Designing a nanobody against a putative bacterial transcriptional regulator

The target, a putative transcriptional regulator from bacteria (possibly a single domain of it): MSLLKNKYRDSNNFNQMIVDCLGCKWTVLLLENIALGTNRPGKLAKVADGLTTKVLNQCLKRMIDYEILEKRSFSEIPPRVEYYLTPFGLELYQLLLELKNVHKKYFVASVET

The starting nanobody, numbered sequentially along its chain: QVQLVESGGGVVQTGDSLMLSCTVSGHISSVKIVGWFRQTPRKQREFVAAIFWSNSAAIYGNSVKGRFTVSRDNAKNMVYLRMNSLKPEDTAVYFCAVALEYISQLADADEYDYWGQGTQVTVSS

Here is the predicted structure of the unmutated complex.
């Protein structure tokens, strides 16, 4: 069985997931927007300066490949595509928020909340 | 099998602060997410904020980010919504809700399993 087939079938490769998903600087922003209901590609392309449609689609594809997201296609005219967090994806997002808070604790001056 | 009771609503002035409480009881070991929603007449429920039960990580709707804080007391089965810099557009009935699973959209009210009865917040100009 080829290494490429094993890679795409083994969504549990943790180290590779970390590199592939966190290597996209918009991953947390995209997950946040999708979790809050901004989940169509056209809207997602507008959530950040410097986010191109090409980069957006690459980030989304990687998150689907790792089962962080699922894609739902609807047979409308024109066709509608929406992205949703999986249970794994939402639980991962919860942990990413905690990592952000840990980083803030050590590297950002005290901020009243 | 989870019960939710909101409290702390009232009438305040623009710029004031107010804290809402949500008491969570019953089979709480299954709770994953507590969400805050609000509803005005003739509108669908709007997502306000959510907190993850296990680690107290929080997420906010864009209209309240920077003004509202959600928190949880580890020793109590209570979730708080601290609302600062209140505006007339924050006037609504506020509901807490519980999801027993990691859901696909935090802002989708239909994915939440149990709901409180709501508490009214009115912000005068």
């Amino acid at each position: 069985m080829s290494l490429l087939k094993n890679k795409y079938r083994d969504s549990n490769n943790f180290n590779q997931m970390i590199v592939d998903c966190l290597g996209c600087k918009w991953t947390v922003l995209l997950l946040e927007n999708i979790a809050l209901g901004t989940n169509r590609p056209g809207k997602l392309a507008k959530v950040a300066d410097g986010l191109t449609t090409k980069v957006l689609n690459q980030c989304l594809k990687r998150m689907i490949d790792y089962e962080i997201l699922e894609k739902r296609s609807f047979s409308e005219i024109p066709p509608r595509v929406e992205y949703y967090l999986t249970p794994f994806g939402l639980e991962l997002y919860q942990l990413l928020l905690e990592l952000k808070n840990v980083h803030k604790k050590y590297f950002v001056a005290s901020v009243e909340t | 099998q989870v019960q939710l009771v909101e409290s702390g609503g009232g009438v305040v002035q623009t710029g004031d602060s107010l804290m809402l409480s949500c008491t969570v009881s019953g089979h709480i070991s299954s709770v994953k997410i507590v969400g805050w929603f609000r509803q005005t007449p003739r509108k669908q429920r709007e997502f306000v904020a959510a907190i993850f039960w296990s680690n107290s990580a929080a997420i906010y709707g864009n209209s309240v980010k920077g003004r509202f804080t959600v928190s949880r007391d580890n020793a109590k089965n209570m979730v708080y919504l601290r609302m600062n810099s209140l505006k007339p557009e924050d006037t609504a009935v506020y509901f807490c809700a519980v999801a027993l699973e990691y859901i696909s959209q935090l802002a989708d009210a239909d994915e939440y399993d149990y709901w409180g009865q709501g508490t009214q917040v009115t912000v005068s100009s």

All structures and binding outcomes here come from computational prediction, and none has been measured in the laboratory.

The first step makes two mutations in the nanobody's CDR3, Tyr102Lys and Ser104Trp, and gives a large predicted loss. In the starting design, Tyr102 lies against the target's Pro87, Leu90, Glu91 and Gln94 and hydrogen bonds to Gln94. Lysine keeps only the contact with Pro87. Tryptophan reaches more of the target than serine did, adding Glu70, Leu85, Thr86 and Pro87 to the existing contact with Tyr84. Losing the aromatic ring at 102 and crowding position 104 are both plausible costs, but a double mutation cannot separate them. The starting design remains the incumbent, the best design so far and the one on which the next step is built.

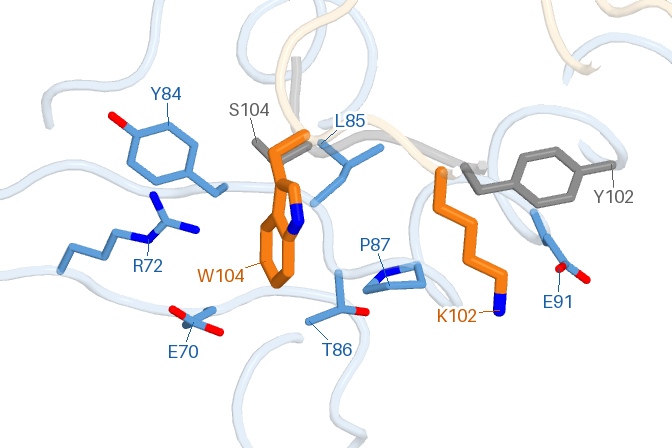
Tyr102Lys and Ser104Trp near the target's Tyr84, Pro87 and Glu91, with old side chains in gray, new ones in orange and target residues in blue. Dashes in these pictures mark polar contacts in a single prediction; some don't hold up in repeat predictions, and the text doesn't count them.

Tyr102His, made alone, brings a predicted loss. Histidine still touches the target's Leu90 and Glu91, but it gives up Pro87 and both the packing and the hydrogen bond with Gln94. Its ring is smaller and more polar than tyrosine's, which probably makes it a poorer cover for a patch containing proline and leucine. Tyrosine stays.

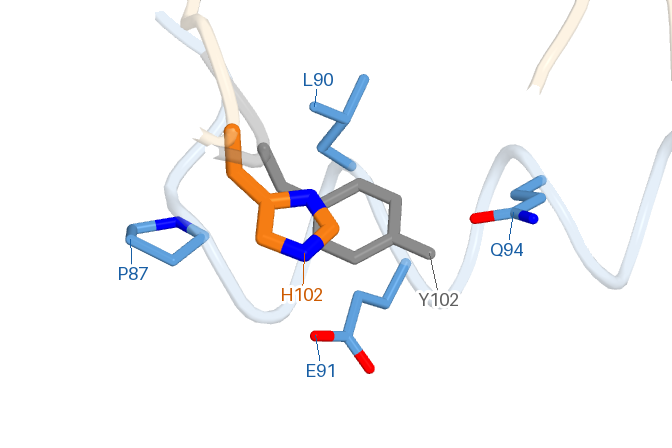
Tyr102His beside the target's Pro87, Leu90, Glu91 and Gln94.

Next comes Glu101Gly, also in CDR3, and the result is a predicted gain. Neither glutamate nor glycine makes steady contact with the target, so the effect appears to be indirect. The neighboring Tyr102 leaves the target's Glu91 and Gln94, settles against Leu85 and Thr86, and hydrogen bonds to the backbone of Leu85. Glycine allows backbone angles that other residues disfavor, and it may let the loop seat itself better. Removing a negative charge could also contribute. The design with Gly101 becomes the incumbent.

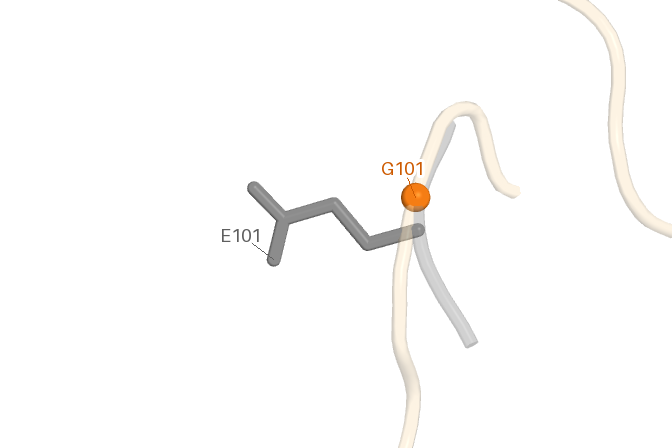
Glu101Gly, with no target residue close enough to be drawn.

In CDR2, Phe52Glu produces a large predicted loss. The incumbent's phenylalanine rests on Leu90, Gln94 and Leu97, along one face of a target helix. With glutamate, the nanobody cannot be placed reliably on the target, so there are no new contacts to interpret. A likely reason is that a charged carboxylate is costly to bury against leucines and cannot replace the broad nonpolar face of the ring.

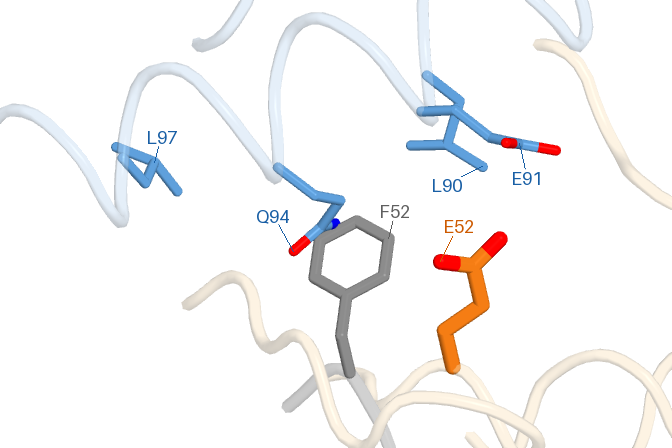
Phe52Glu with the target's Leu90, Glu91, Gln94 and Leu97.

With Ala107Gly in CDR3, predicted binding is essentially unchanged. Alanine's methyl group touches the target's Leu36, and its backbone hydrogen bonds to the backbone of Ala35. Glycine loses the first contact and keeps the second, while the nanobody's Leu106 picks up a contact with the target's Leu90. The methyl group seems dispensable, or its loss is offset next door. A tie does not displace the incumbent, so alanine is kept.

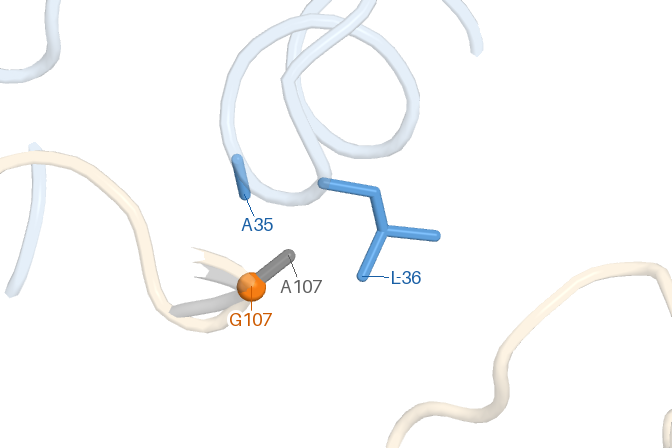
Ala107Gly next to the target's Ala35 and Leu36.

The CDR2 pair Ala57Gly and Ala58Gln leads to a predicted loss. Ala57 sits against the target's Leu97, whereas glycine only grazes Leu97 and Asn101. Position 58 hardly reaches the target as either alanine or glutamine. Farther away, the backbone hydrogen bond between the nanobody's Ser104 and the target's Leu85 disappears. Removing a small hydrophobic contact at 57 is a reasonable explanation, although this step alone cannot assign the cost.

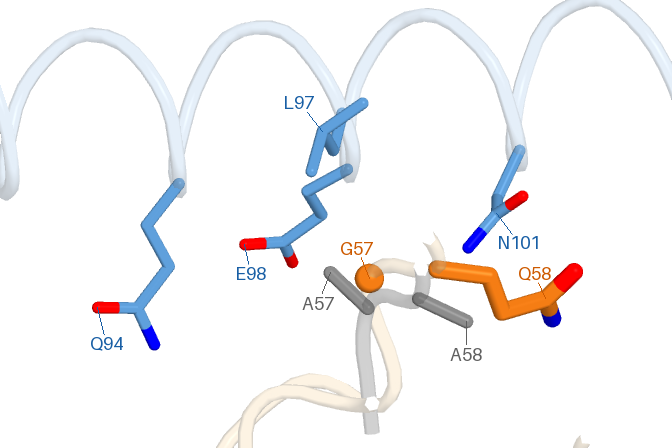
Ala57Gly and Ala58Gln near the target's Gln94, Leu97, Glu98 and Asn101.

Combining Ile33Met in CDR1 with Ser104Trp in CDR3 gives a large predicted loss. Ile33 touches the target's Leu90, and methionine finds no steady partner. Tryptophan spreads over the target's Glu70, Arg72, Tyr84 and Leu85, but the backbone hydrogen bond that Ser104 made with Leu85 is gone. So is the one from the nanobody's Ala107 to the target's Ala35, although some new contacts form elsewhere in CDR3. Either mutation may be responsible. A side chain can evidently touch more of the target while the design as a whole gets worse.

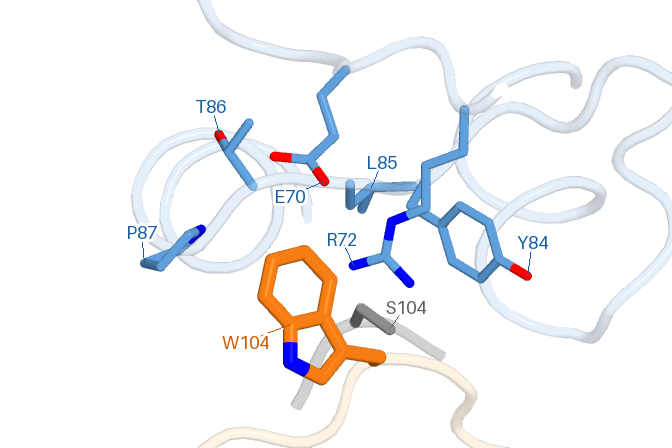
Ser104Trp among the target's Glu70, Arg72, Tyr84 and Leu85.

Asn55Gly in CDR2 and Leu106Pro in CDR3 together yield neither a predicted gain nor a loss. Asn55 hydrogen bonds to the target's Gln94 and Glu98, and glycine can only brush Glu98. Its neighbors appear to compensate: Ser56 now bonds to Glu98, and Ser54 reaches Gln94 through its backbone instead of its side chain. Proline has no amide hydrogen to donate, and the backbone bond from position 106 to the target's Ala35 gives way to a packing contact with that residue. The polar contacts of CDR2 seem able to rearrange, though the two mutations could also be cancelling each other. Neither is carried forward.

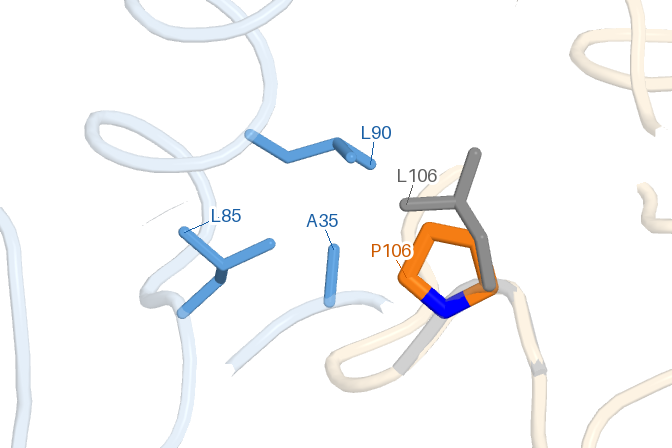
Leu106Pro by the target's Ala35, Leu85 and Leu90.

The next step pairs Gln105Ile with Leu106Ile in CDR3 and delivers a predicted gain. Gln105 touched the target's Tyr84, and isoleucine adds Ile34 to that contact. At 106, isoleucine keeps the backbone hydrogen bond with the target's Ala35 and also packs against Ala35, Leu90 and Tyr93. These are largely nonpolar partners, well matched to a hydrocarbon side chain. Isoleucine also branches close to the backbone, which favors an extended chain and may help hold this stretch in place. The credit belongs to the pair, since neither mutation is tested alone, and both join Gly101 in the new incumbent.

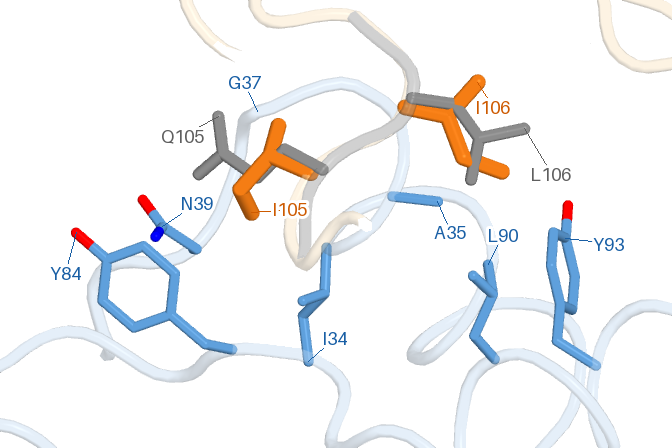
Gln105Ile and Leu106Ile with the target's Ile34, Ala35, Tyr84, Leu90 and Tyr93.

Two conservative mutations, Asn55Gln and Tyr102Phe, result in a predicted loss. Glutamine, longer than asparagine by one methylene, keeps the hydrogen bond to the target's Gln94 but misses Glu98. Phenylalanine preserves the tyrosine's packing on the target's Leu85, Thr86, Pro87 and Leu90, but it lacks the hydroxyl, and the bond to the Leu85 backbone is lost. With packing intact at both sites, the missing hydrogen bonds are the likely cost, though their shares are unknown.

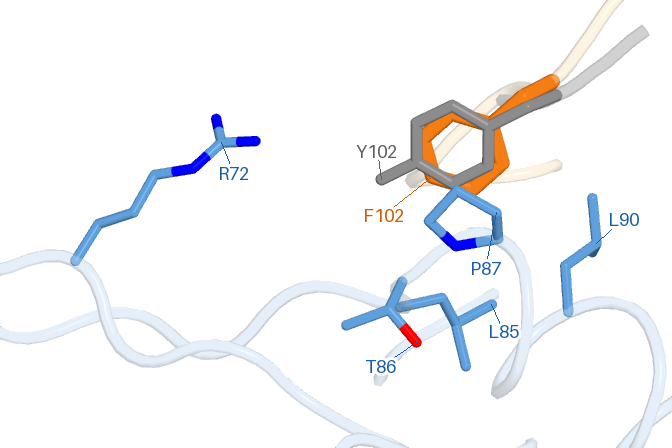
Tyr102Phe against the target's Leu85, Thr86, Pro87 and Leu90.

Lys32Arg in CDR1 leaves predicted binding about where it was. Lysine leans on the target's Leu90, and arginine, which keeps the positive charge, makes only glancing contact there. Meanwhile the nanobody's Tyr102 shifts away from the target's Leu85 and Thr86 to hydrogen bond with Glu91, and Ser104 gains a hydrogen bond to the Leu85 backbone. The tyrosine thus seems to have more than one workable polar partner. The incumbent keeps its lysine.

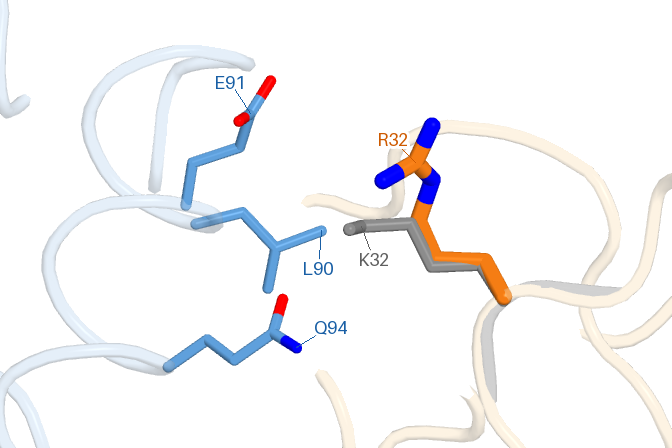
Lys32Arg near the target's Leu90, Glu91 and Gln94.

Phe52Thr with Ala58Thr, both in CDR2, causes a large predicted loss. Threonine at 52 still touches the target's Gln94 but no longer reaches Leu90, and the nanobody's Ser54 and Asn55 both lose their hydrogen bonds to Gln94. Position 58 remains at the fringe of the target's Leu97. The contacts suggest that position 52 is the main cause, in line with the glutamate result, though it is not isolated here. The ring may both cover Leu90 and position the polar residues that follow it in the loop.

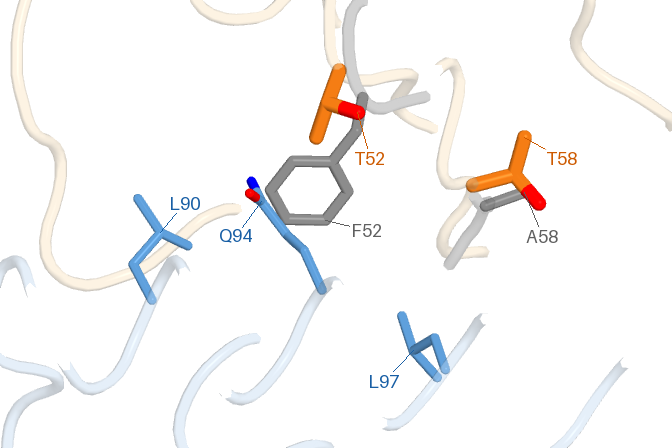
Phe52Thr and Ala58Thr beside the target's Leu90, Gln94 and Leu97.

When Phe52Leu is combined with Tyr102Asp, the predicted loss is again large. The mutations remove two aromatic rings that both rest on the target's Leu90, and no dependable binding arrangement emerges. Leucine is hydrophobic but smaller than phenylalanine, while aspartate puts a short, charged group where a ring covered the target's Pro87. Either could be damaging, so this step does not tell us whether leucine alone would serve at 52.

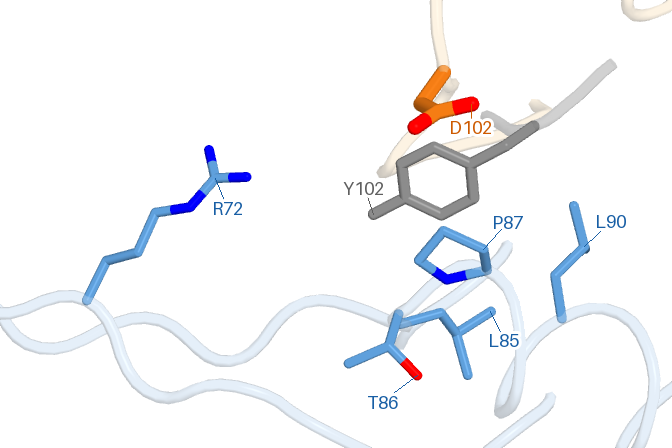
Tyr102Asp with the target's Leu85, Thr86, Pro87 and Leu90.

Ala58Gln by itself makes no appreciable difference to predicted binding. Alanine only skims the target's Leu97, and glutamine does the same with Leu97 and Asn101, as expected at the edge of an interface. This helps interpret the earlier loss from Ala57Gly with Ala58Gln. The glycine is now the more likely cause, with the caution that the incumbent has changed in between. Ala58 is retained.

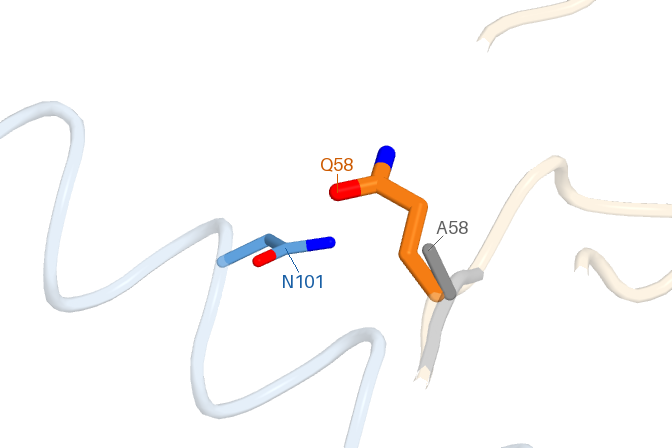
Ala58Gln near the target's Asn101.

Within CDR3, Tyr102Leu and Ile105Phe together give a large predicted loss. Leucine touches the target's Pro87, Leu90 and Glu91, but loses Leu85 and Thr86 and has no side-chain group for hydrogen bonding. Phenylalanine keeps the target's Ile34 and trades Tyr84 for Ala35 and Gly37. Two other contacts lapse, those of the nanobody's Ile33 with the target's Leu90 and of its Ile106 with the target's Tyr93. Both new residues are hydrophobic, which suggests that this surface also demands a particular shape or a well-placed polar group.

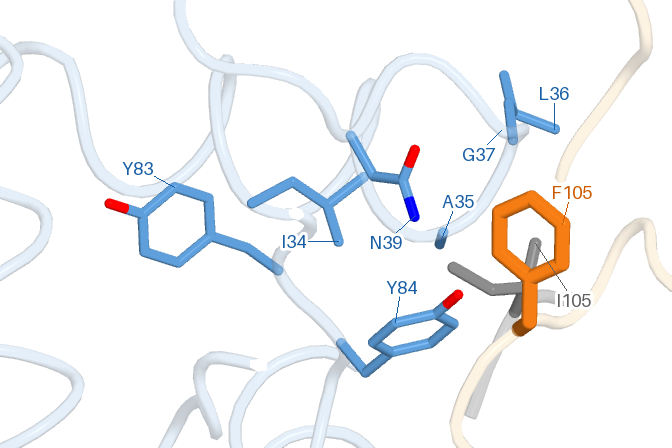
Ile105Phe among the target's Ile34, Ala35, Gly37 and Tyr84.

A predicted loss follows from Ile33Pro in CDR1. Isoleucine's contact with the target's Leu90 disappears, as it did with methionine, and proline makes no steady contact in its place. The nanobody's Asn55 also comes away from the target's Gln94. Because this mutation is made alone, it gives direct support for keeping Ile33. The cost may come from the lost packing, from proline's constraint on the backbone, or from both.

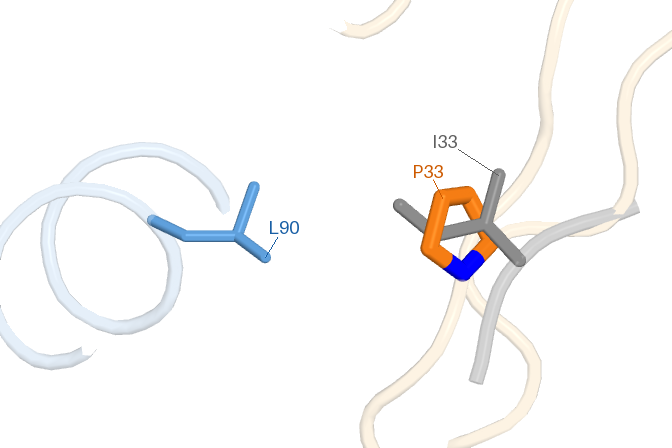
Ile33Pro beside the target's Leu90.

Ile59Gln in CDR2, together with Ile105Met in CDR3, also registers as a predicted loss. Glutamine keeps isoleucine's contacts with the target's Leu36 and Tyr93 and adds hydrogen bonds to Glu32 and Tyr93. Methionine holds on to the target's Tyr84 but leaves Ile34 for Gly37 and Asn39. New hydrogen bonds do not guarantee a gain, since a polar group must shed water to form them. That penalty at 59, or a poorer fit from the flexible methionine at 105, could account for the result.

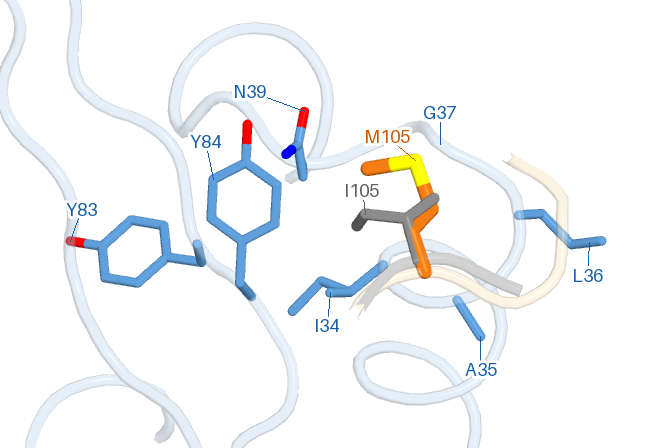
Ile105Met with the target's Ile34, Gly37, Asn39 and Tyr84.

For Ile59Phe, predicted binding holds roughly level. The ring keeps the target's Leu36 and Tyr93 and extends to Glu32, Ala35 and Leu97. The site evidently has room for a larger hydrophobic residue, but the contacts do not explain why the extra coverage brings no gain. Isoleucine stays in the incumbent.

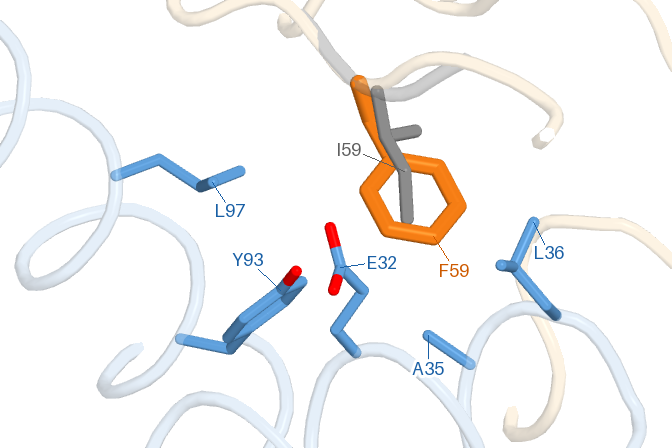
Ile59Phe against the target's Glu32, Ala35, Leu36, Tyr93 and Leu97.

Ser104Met in CDR3 comes out as a predicted loss. Methionine keeps the contact with the target's Tyr84 and reaches Arg72, but the backbone hydrogen bond with Leu85 is lost. That bond was also absent when tryptophan occupied this position alongside Met33. A small residue probably lets the two backbones approach closely, whereas a bulky one holds them apart. Serine is kept.

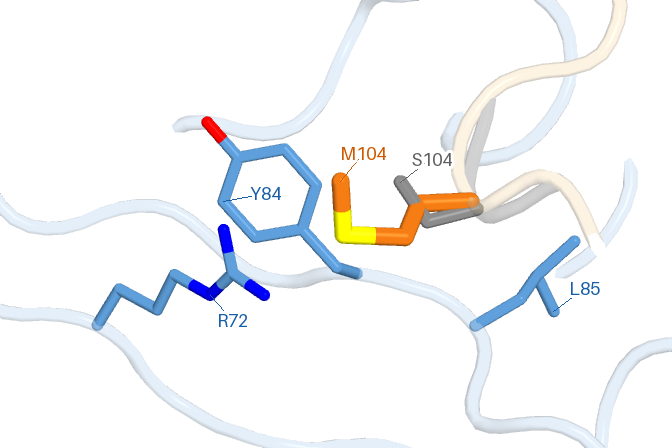
Ser104Met next to the target's Arg72, Tyr84 and Leu85.

The best design overall carries Glu101Gly, Gln105Ile and Leu106Ile, all in CDR3. It shows a large predicted gain over the start, and its interface is modelled with confidence.

Its sequence is: QVQLVESGGGVVQTGDSLMLSCTVSGHISSVKIVGWFRQTPRKQREFVAAIFWSNSAAIYGNSVKGRFTVSRDNAKNMVYLRMNSLKPEDTAVYFCAVALGYISIIADADEYDYWGQGTQVTVSS

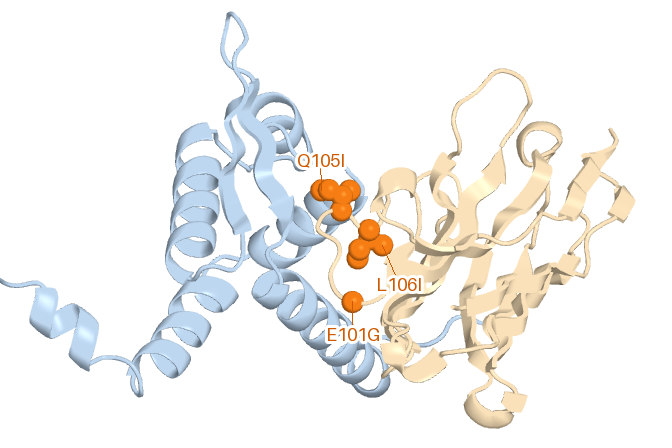
The whole final complex, with the target in pale blue, the nanobody in pale orange and the side chains that differ from the start as orange spheres.

For this target, the predictions favor a binder that covers the nonpolar surface around Leu90 and makes backbone hydrogen bonds to Ala35 and Leu85. In the nanobody, Phe52 and Tyr102 appear to carry much of the interface, with Ile33 joining them on the target's Leu90. Position 52 favors a large nonpolar ring, and position 102 an aromatic ring with a hydroxyl. The rest of the CDR3 contact surface does best with glycine just before it at 101, a small serine at 104, and isoleucines at 105 and 106 against the target's Ile34, Ala35, Tyr84 and Tyr93.

Around this core, the predictions support alanine at 57 against the target's Leu97, and a hydrophobic residue at 59, either isoleucine or phenylalanine, against Leu36 and Tyr93. Short polar residues in CDR2 suit the target's Gln94 and Glu98, with some freedom in which residue makes each bond. The framework's Phe47 on the target's Leu36, and the salt bridge from its Lys65 to the target's Glu32, are present but untested. Positions 32, 58 and 107 tolerate the single mutations tried. The predictions argue against charged or small residues in place of the two aromatic rings, bulk at 104, proline at 33, and choosing any side chain merely because it touches more of the target.